Side-chain edits to a nanobody against a Caldisericota sigma factor

The target is an RNA polymerase sigma factor from Caldisericota, possibly a single domain of the full protein.

Target sequence: MSIDLKEIIKRFKNGDDAAFEELYKGTVRYIYSIVYAYLLSKEDAEDVVQNTYLKIYALRKRIDDEKSLIAYMKRIAINYAFKMMRKRQTLKIAEPVSNDPEVKETAEEVLKNLEPQERLIMTLFYMDNASIKEICLLTGEKEGTIKSKLSRARDKLREVIANERV

Starting nanobody (VHH) sequence: DVQLQASGGGSVQAGGSLRLSCVASQNISTFPTLGWYRQVPGSQRERVALIVFGVIEYAGSVEGRFTISRDNAKNSIYLQMNNLKPEDSAVYYCRASDVNSYWGQGTQVTVSS

Folding the sequences together gives this model.
């Protein structure tokens, strides 16, 4: 994606709604992928994404640079995702189950074999290229716990991939 | 909404090499699963090489000969195929997957004896 986030941020802070649309189009897949990996629900992930961008628009004057914007987007999205997960547990809503044949060949099928926190940490580490320290800040977990969960998640994935037939 | 364009197929003699490319219309860094599959007429599409997050796996029949890779800057997925055998002849499809699965249109690989 060839987005000049630095230029977009300048326009966005000055109330340029076209810049906000460019930001959304250039980042929504990224934000969605993180949220979906944690929630495994298209509807819930869409809700979190929508709320995230509404919040970013409302907070646009506080954003100083590209690092601040990316950090805000991730933090807001993850916090909404955590809130959604807590709501499920409070209401005793079961985690979504897919019976769609595409699940066998999609990321969803692989991700089902990981716990929600494992899915989030794997996504941040491998897709976002986040450092262990950054993941600690985003998740509130200790470095040792993050390293342990990464190791366990990789082992689970190797088993899942090795056992799957086409 | 997501489009994948596969290329690089062709005809080659056994023992030869080919490099398949797949260019995505969107940032490939957002797809937890990337892969190459192949299909011979009358058979099911089979997995050749897969990247799930940072974990790479190959079908046993191609391990050591094929290498999957990605270039996020070019939104591209590659399959380097070395020491090709006639049984590798197939239409090769790239795939990118998140909540949905998106497929390339396929590129023909033909390996002659």
């Amino acid at each position: 994606m060839s987005i000049d986030l630095k230029e977009i941020i300048k326009r966005f802070k000055n109330g340029d709604d076209a810049a906000f649309e460019e930001l959304y189009k250039g980042t929504v897949r990224y934000i969605y992928s993180i949220v979906y990996a944690y929630l495994l629900s298209k509807e819930d992930a869409e809700d979190v994404v929508q709320n995230t961008y509404l919040k970013i628009y409302a907070l646009r004057k506080r954003i100083d640079d590209e690092k601040s914007l990316i950090a805000y987007m991730k933090r807001i999205a993850i916090n909404y995702a955590f809130k959604m997960m807590r709501k499920r547990q409070t209401l005793k809503i079961a985690e979504p189950v897919s019976n769609d044949p595409e699940v066998k060949e999609t990321a969803e099928e692989v991700l089902k074999n990981l716990e929600p926190q494992e899915r989030l940490i794997m996504t941040l580490f491998y897709m976002d290229n986040a450092s262990i320290k950054e993941i600690c800040l985003l998740t509130g977990e200790k470095e040792g716990t993050i390293k342990s969960k990464l190791s366990r998640a990789r082992d689970k994935l190797r088993e899942v991939i090795a056992n799957e037939r086409v | 909404d997501v489009q994948l364009q596969a290329s690089g197929g062709g005809s080659v003699q056994a023992g030869g090499s080919l490099r398949l490319s797949c260019v995505a219309s969107q940032n490939i860094s957002t797809f937890p699963t990337l892969g190459w599959y192949r299909q011979v007429p009358g058979s099911q599409r089979e997995r050749v090489a897969l990247i799930v997050f940072g974990v790479i796996e190959y079908a046993g029949s191609v391990e050591g000969r094929f290498t999957i890779s990605r270039d996020n800057a070019k939104n591209s997925i590659y399959l380097q195929m070395n020491n090709l055998k006639p049984e590798d002849s197939a239409v090769y499809y790239c795939r990118a997957s998140d909540v949905n699965s998106y497929w390339g249109q396929g590129t023909q690989v033909t390996v002659s004896s």

The site is mostly helical, with some loop residues, and draws on target stretches 29–42, 104–111, 122–129 and 154–165. Both chains are numbered sequentially, not by an antibody scheme. All structures and binding outcomes here are computed estimates, and none has been measured. Each variant is made from, and compared with, the best design so far, called the template.

1. Ser29Glu replaces a CDR1 serine that only grazes target Met127. Computed binding goes down, and the template is kept. The variant cannot be placed reliably on the target, so contacts offer no explanation, although repulsion from nearby target Asp128 is conceivable.

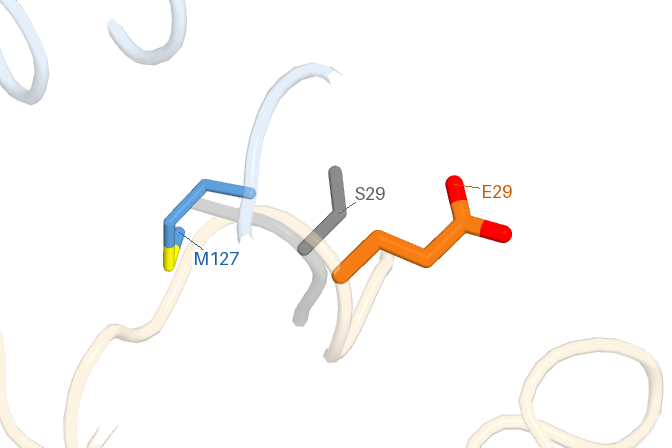
Ser29Glu beside target Met127, with the old side chain gray, the new one orange and target residues blue. Throughout, dashed lines are the polar contacts of just the one model drawn; the text counts only contacts that most of the models share.

2. Phe53Tyr is combined with Asn100Gly. In CDR2, Phe53 nestles among target Leu111, Met122, Thr123, Tyr126, Met127 and Leu157, while Asn100 in CDR3 brushes target Lys42. Predicted affinity is essentially unchanged, and neither edit is kept. Tyrosine retains the ring's contacts and adds a hydrogen bond to target Thr123, whereas glycine makes no lasting contact. The pocket appears to accept either aromatic residue.

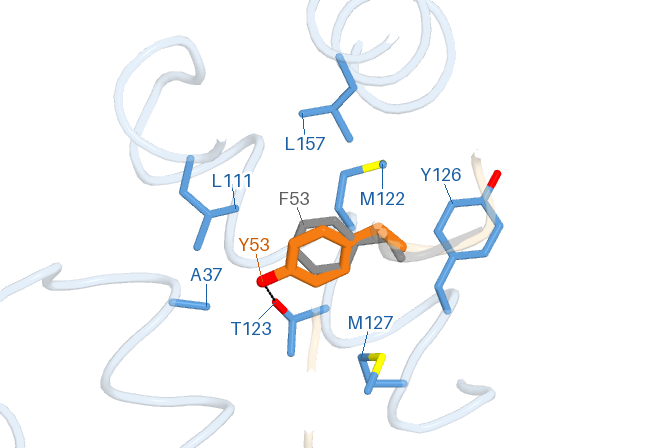
Phe53Tyr among target Leu111, Met122, Thr123, Tyr126, Met127 and Leu157.

3. Ser29Asp and Leu50Asp alter residues that lightly touch target Met127 and Ile161, respectively, the latter from CDR2. The variant is predicted to bind more weakly and is dropped. No dependable binding geometry emerges. Carboxylates may be costly to bury beside these nonpolar residues, but the edits cannot be judged separately.

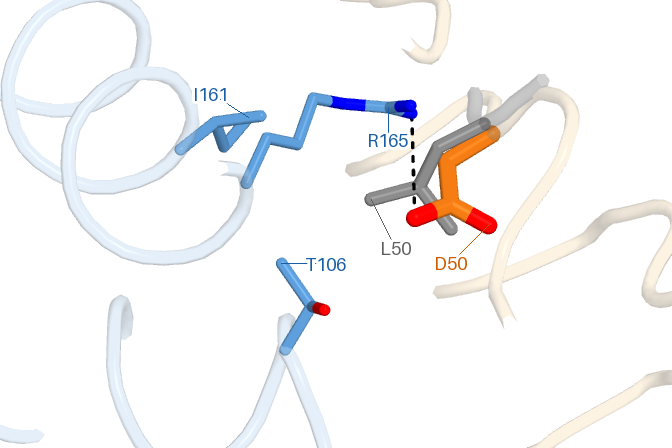
Leu50Asp near target Thr106, Ile161 and Arg165.

4. Thr33Arg changes a CDR1 threonine in marginal contact with target Ala107. The result is a large predicted gain, and the variant becomes the template. Arginine lies along target Glu105, Thr106 and Ala107, hydrogen-bonds to the Glu105 backbone, and forms salt bridges with Glu105 and Glu164. Its length and charge probably let it engage acidic groups beyond threonine's reach.

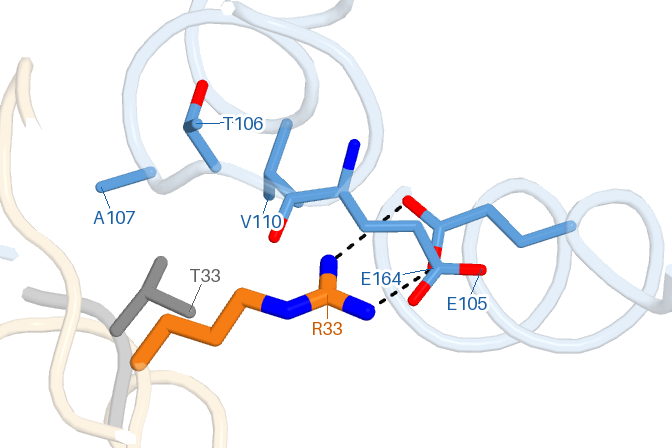
Thr33Arg with target Glu105, Thr106, Ala107 and Glu164.

5. Gln26His replaces a CDR1 residue that hydrogen-bonds to target Arg29. Computed binding holds level, so glutamine stays. Histidine rests against the same arginine without the hydrogen bond, suggesting that this bond is minor or that ring contact compensates.

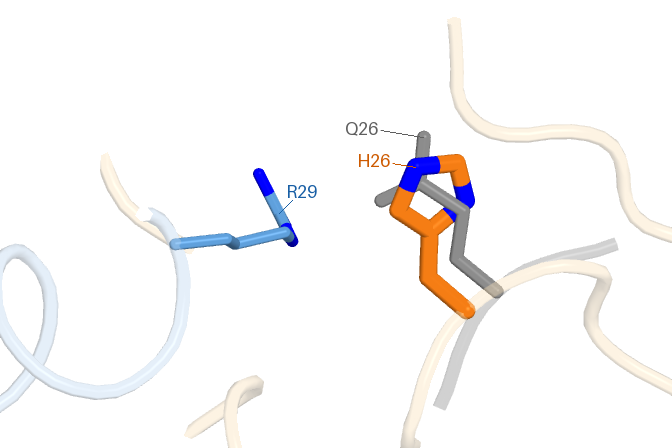
Gln26His beside target Arg29.

6. Ser29Ile is paired with Arg95Tyr. Ser29 skims target Met127, and Arg95 in CDR3 hydrogen-bonds to the backbone of target Lys104 and Glu105 and forms a salt bridge with Glu105. There is no clear predicted change, and the template stands. Isoleucine settles against Met127 and tyrosine keeps the Glu105 backbone bond, but binder positions 95 and 33 both lose their salt bridges to that glutamate. Gains and losses may cancel.

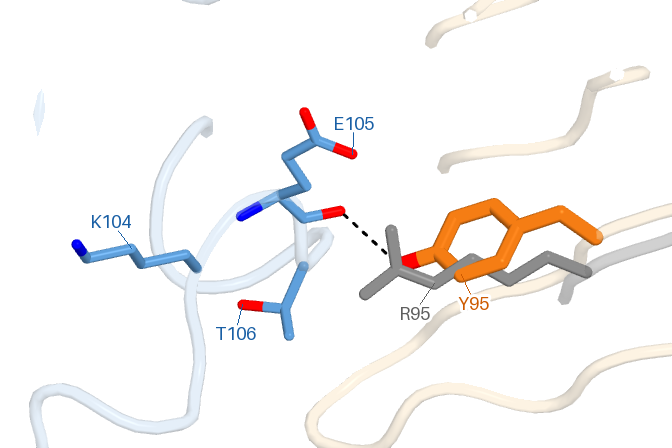
Arg95Tyr with target Lys104, Glu105 and Thr106.

7. Ser29Arg and Pro32Val both lie in CDR1, where the serine grazes target Met127 and the proline rests on target Ala107. Predicted affinity rises, and both edits enter the template. Valine contacts target Val110 and Met127 as well as Ala107, while the arginine only brushes target Met127, Asp128 and Asn129. Broader nonpolar contact and a positive charge near Asp128 could each contribute, and neither edit is isolated.

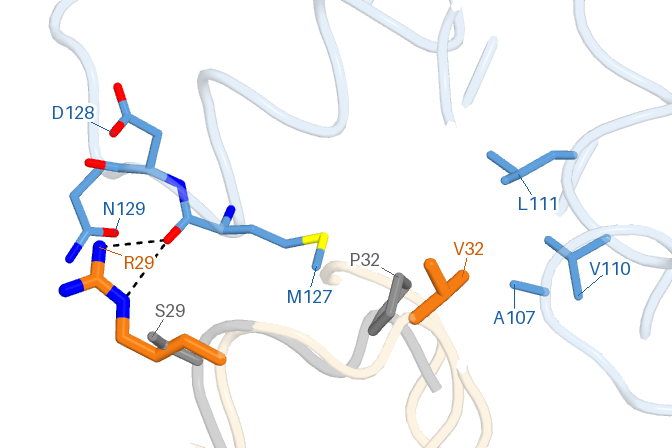
Pro32Val and Ser29Arg with target Ala107, Val110, Met127, Asp128 and Asn129.

8. Val32Thr is made with Ala59Phe. Val32 sits against target Ala107, Val110 and Met127, and Ala59 in CDR2 scarcely reaches target Arg165. The pair is predicted to impair binding and is discarded. Threonine loses Val110, and phenylalanine meets target Ile161 as binder Leu50 and Val55 lose contact with it. Either a hydroxyl in a nonpolar patch or crowding by the ring could be responsible.

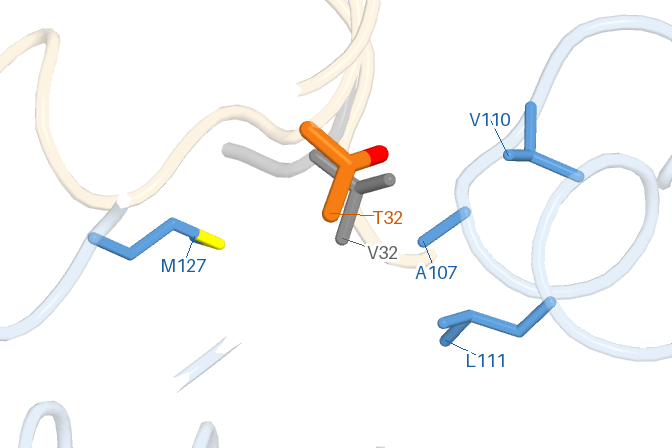
Val32Thr with target Ala107, Val110, Leu111 and Met127.

9. Ser97Asp alters a CDR3 serine that touches target Thr106 and hydrogen-bonds to the backbone of target Glu105. Predicted affinity hardly moves, and serine is retained. Aspartate contacts target Thr106 and Ala107 but gives up the hydrogen bond, and binder Tyr37 loses its own bond to Glu105. Contacts seem to be redistributed without net benefit.

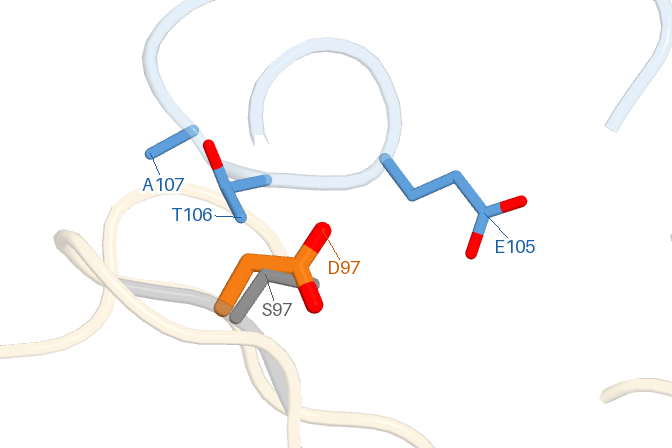
Ser97Asp with target Glu105, Thr106 and Ala107.

10. Arg33Gln replaces the arginine that, in this template, touches target Val110 and forms salt bridges with target Glu105 and Glu164. Computed binding stays about the same, and arginine remains. Glutamine keeps only the Val110 contact. New contacts elsewhere, including binder Val32 with target Leu111 and binder Val52 with target Leu157, may compensate, but they do not fully explain why losing both salt bridges costs so little.

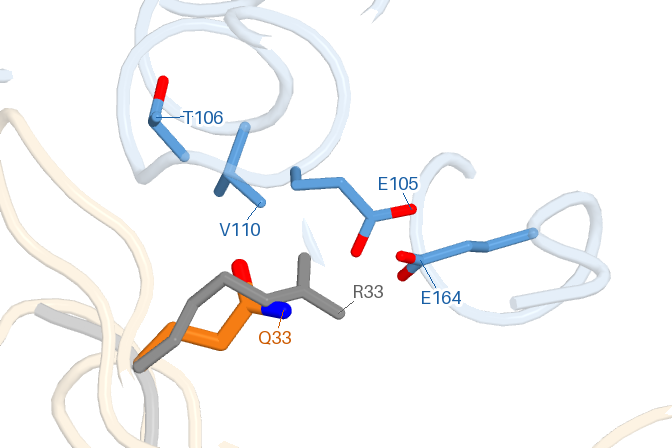
Arg33Gln with target Glu105, Val110 and Glu164.

11. Tyr58Arg changes a CDR2 residue at the fringe of target Arg165. The predicted effect is negligible, and the edit is not adopted. The new arginine is equally peripheral, which probably explains why the like charge is tolerated.

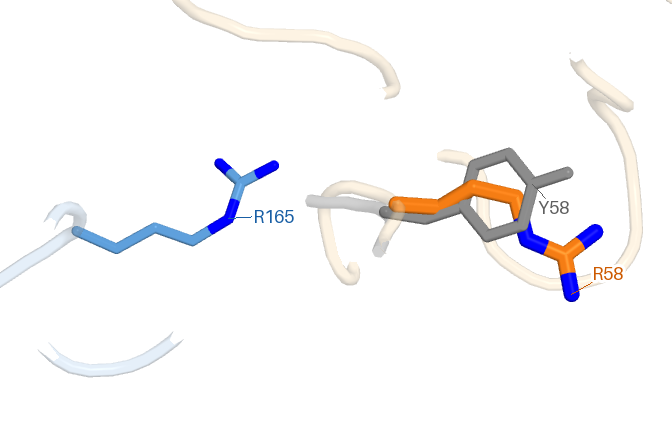
Tyr58Arg near target Arg165.

12. Phe53Ser replaces the ring lodged among target Leu111, Met122, Thr123, Tyr126, Met127 and Leu157. Predicted affinity falls sharply, so phenylalanine stays. Serine makes only glancing contact with the pocket's lining. Given that tyrosine is tolerated in variant 2, the likely cause is the loss of a large ring that fills this mostly hydrophobic space.

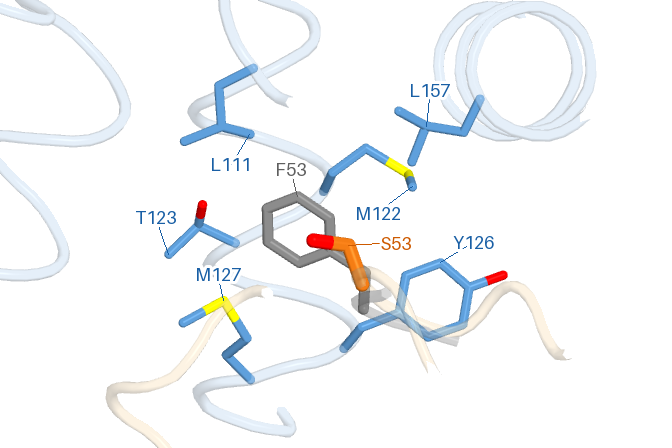
Phe53Ser among target Leu111, Met122, Thr123, Tyr126, Met127 and Leu157.

13. Asp98Leu alters a CDR3 residue that forms a salt bridge with target Arg29 and a backbone-to-backbone hydrogen bond with target Ala107. This variant is predicted to bind more tightly and becomes the template. Leucine gives up both interactions and lies against target Ser33 and Tyr36. Covering the aromatic surface is plausibly worth more than the ion pair, which must compete with water.

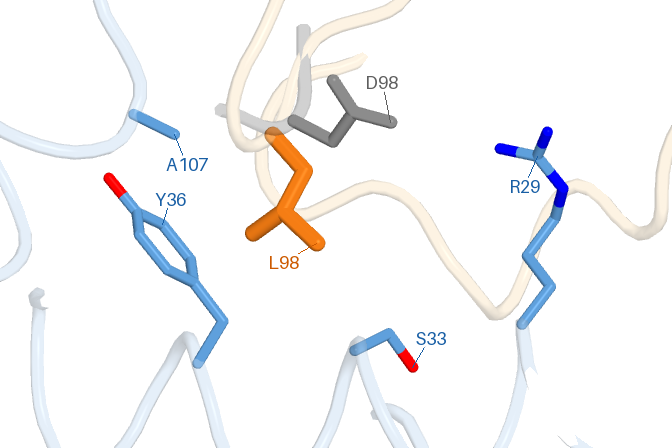
Asp98Leu with target Arg29, Ser33, Tyr36 and Ala107.

14. Arg33Lys exchanges one basic residue for another. Here the arginine runs along target Glu105, Thr106 and Ala107, bonds to the Glu105 backbone, and pairs with both Glu105 and Glu164. Computed binding goes down, and the edit is rejected. Lysine keeps the Glu164 salt bridge and touches target Ala107 and Val110, but it loses Glu105, as do binder Tyr37 and Arg47. Charge alone seems insufficient in this template, perhaps because arginine's broad guanidinium group can serve more partners.

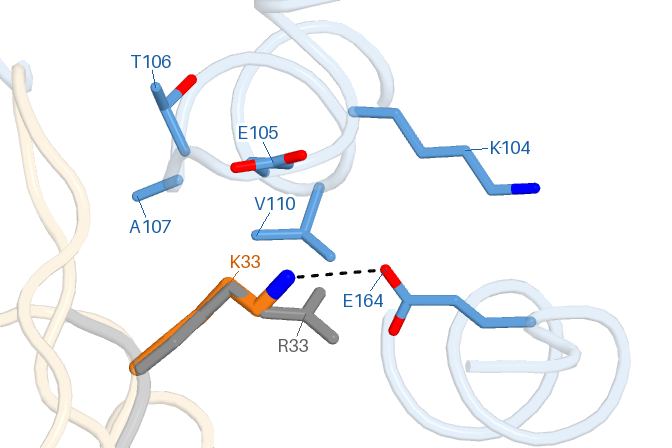
Arg33Lys with target Glu105, Ala107, Val110 and Glu164.

15. Thr30Asn accompanies Arg33His. In CDR1, Thr30 leans on target Arg29 and Ser33, while Arg33 links target Glu105 and Glu164. A large predicted loss follows, leaving the template as it is. Asn30 makes only a backbone hydrogen bond to target Ser33. Histidine keeps Ala107 and the Glu105 backbone bond but neither salt bridge. Its shorter, mostly neutral side chain may suit this acidic patch poorly, though both edits could contribute.

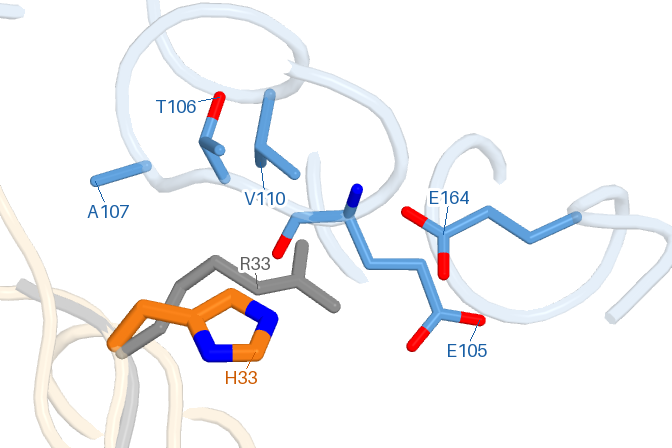
Arg33His with target Glu105, Ala107 and Glu164.

16. Arg33Gln is now made on the template carrying Leu98, where the arginine engages target Glu105, Thr106, Ala107 and Glu164. Predicted affinity falls, and arginine is kept. Glutamine touches only Ala107, and binder Tyr37 and Arg47 lose their bonds to Glu105. The contrast with variant 10 suggests that arginine's value depends on its surroundings, and that here it supports a wider polar network.

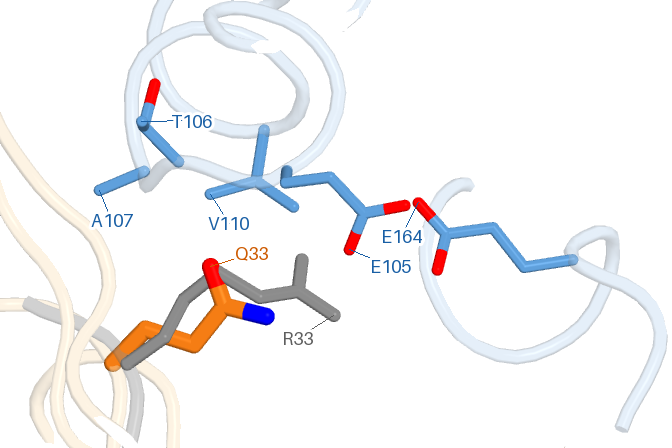
Arg33Gln with target Glu105, Thr106, Ala107 and Glu164.

17. Arg29Gln and Thr30Asn change adjacent CDR1 residues. Binder Arg29 loosely borders target Tyr30, Met127, Asp128 and Asn129, and binder Thr30 rests against target Arg29 and Ser33. Computed binding is little altered, and neither edit is carried forward. Glutamine hydrogen-bonds to the Met127 backbone, possibly offsetting asparagine's looser fit. This tolerance points toward histidine as the main problem in variant 15, without establishing it.

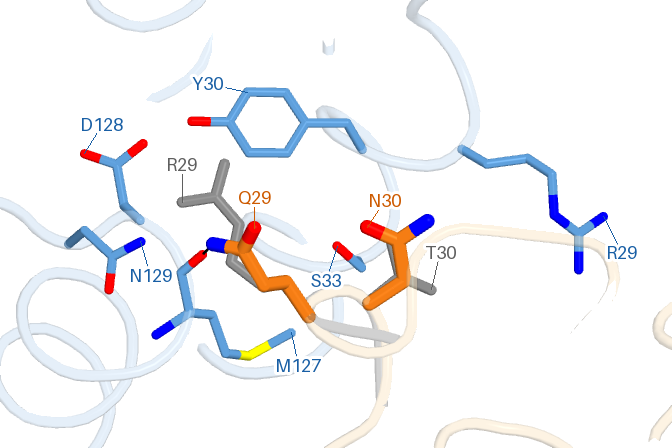
Arg29Gln and Thr30Asn with target Arg29, Tyr30, Ser33, Met127 and Asp128.

18. Val99Ala shortens a CDR3 side chain lying against target Tyr32, Tyr36 and Lys42. The variant is predicted to bind about as well as the template, and valine stays. Alanine reaches the same residues, and binder Asn100 gains a hydrogen bond to Lys42, so a small nonpolar group appears sufficient.

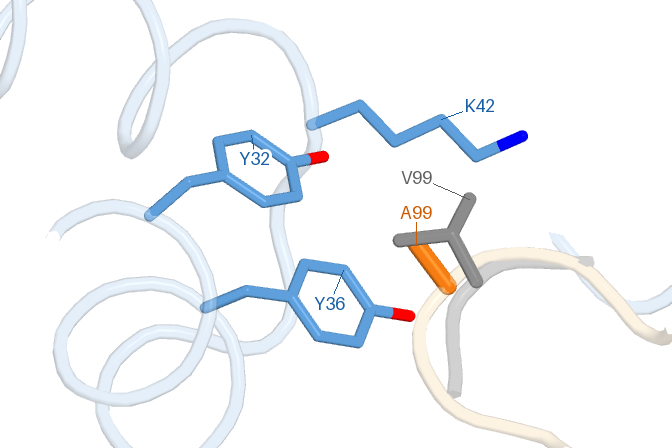
Val99Ala with target Tyr32, Tyr36 and Lys42.

The best design overall is variant 13, carrying Ser29Arg, Pro32Val, Thr33Arg and Asp98Leu. It is predicted to bind far more tightly than the starting nanobody, and its interface is modelled with confidence.

Final sequence: DVQLQASGGGSVQAGGSLRLSCVASQNIRTFVRLGWYRQVPGSQRERVALIVFGVIEYAGSVEGRFTISRDNAKNSIYLQMNNLKPEDSAVYYCRASLVNSYWGQGTQVTVSS

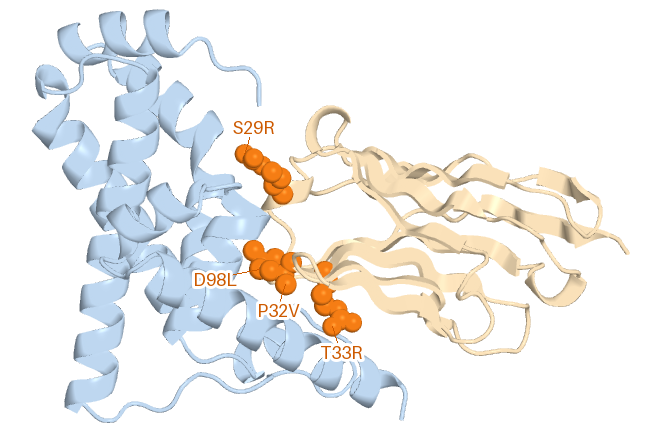
The final complex, with the target pale blue, the binder pale orange and side chains that differ from the start as orange spheres.

For this target, the predictions favor an aromatic ring at binder position 53, filling the pocket around target Met122, Tyr126 and Leu157. They favor arginine at binder position 33, reaching target Glu105 and Glu164, and leucine over aspartate at 98, against target Tyr36. Valine at 32 appears to suit the nonpolar surface around target Ala107 and Met127, although that evidence comes from paired edits. Binder positions 26, 58, 97 and 99 tolerate the replacements tried, and position 29 need not be basic. The predictions argue against a small polar residue at 53, glutamate at 29, and lysine or glutamine at 33 once Leu98 is present. They also disfavor, as pairs, aspartates at 29 and 50, Thr32 with Phe59, and Asn30 with His33.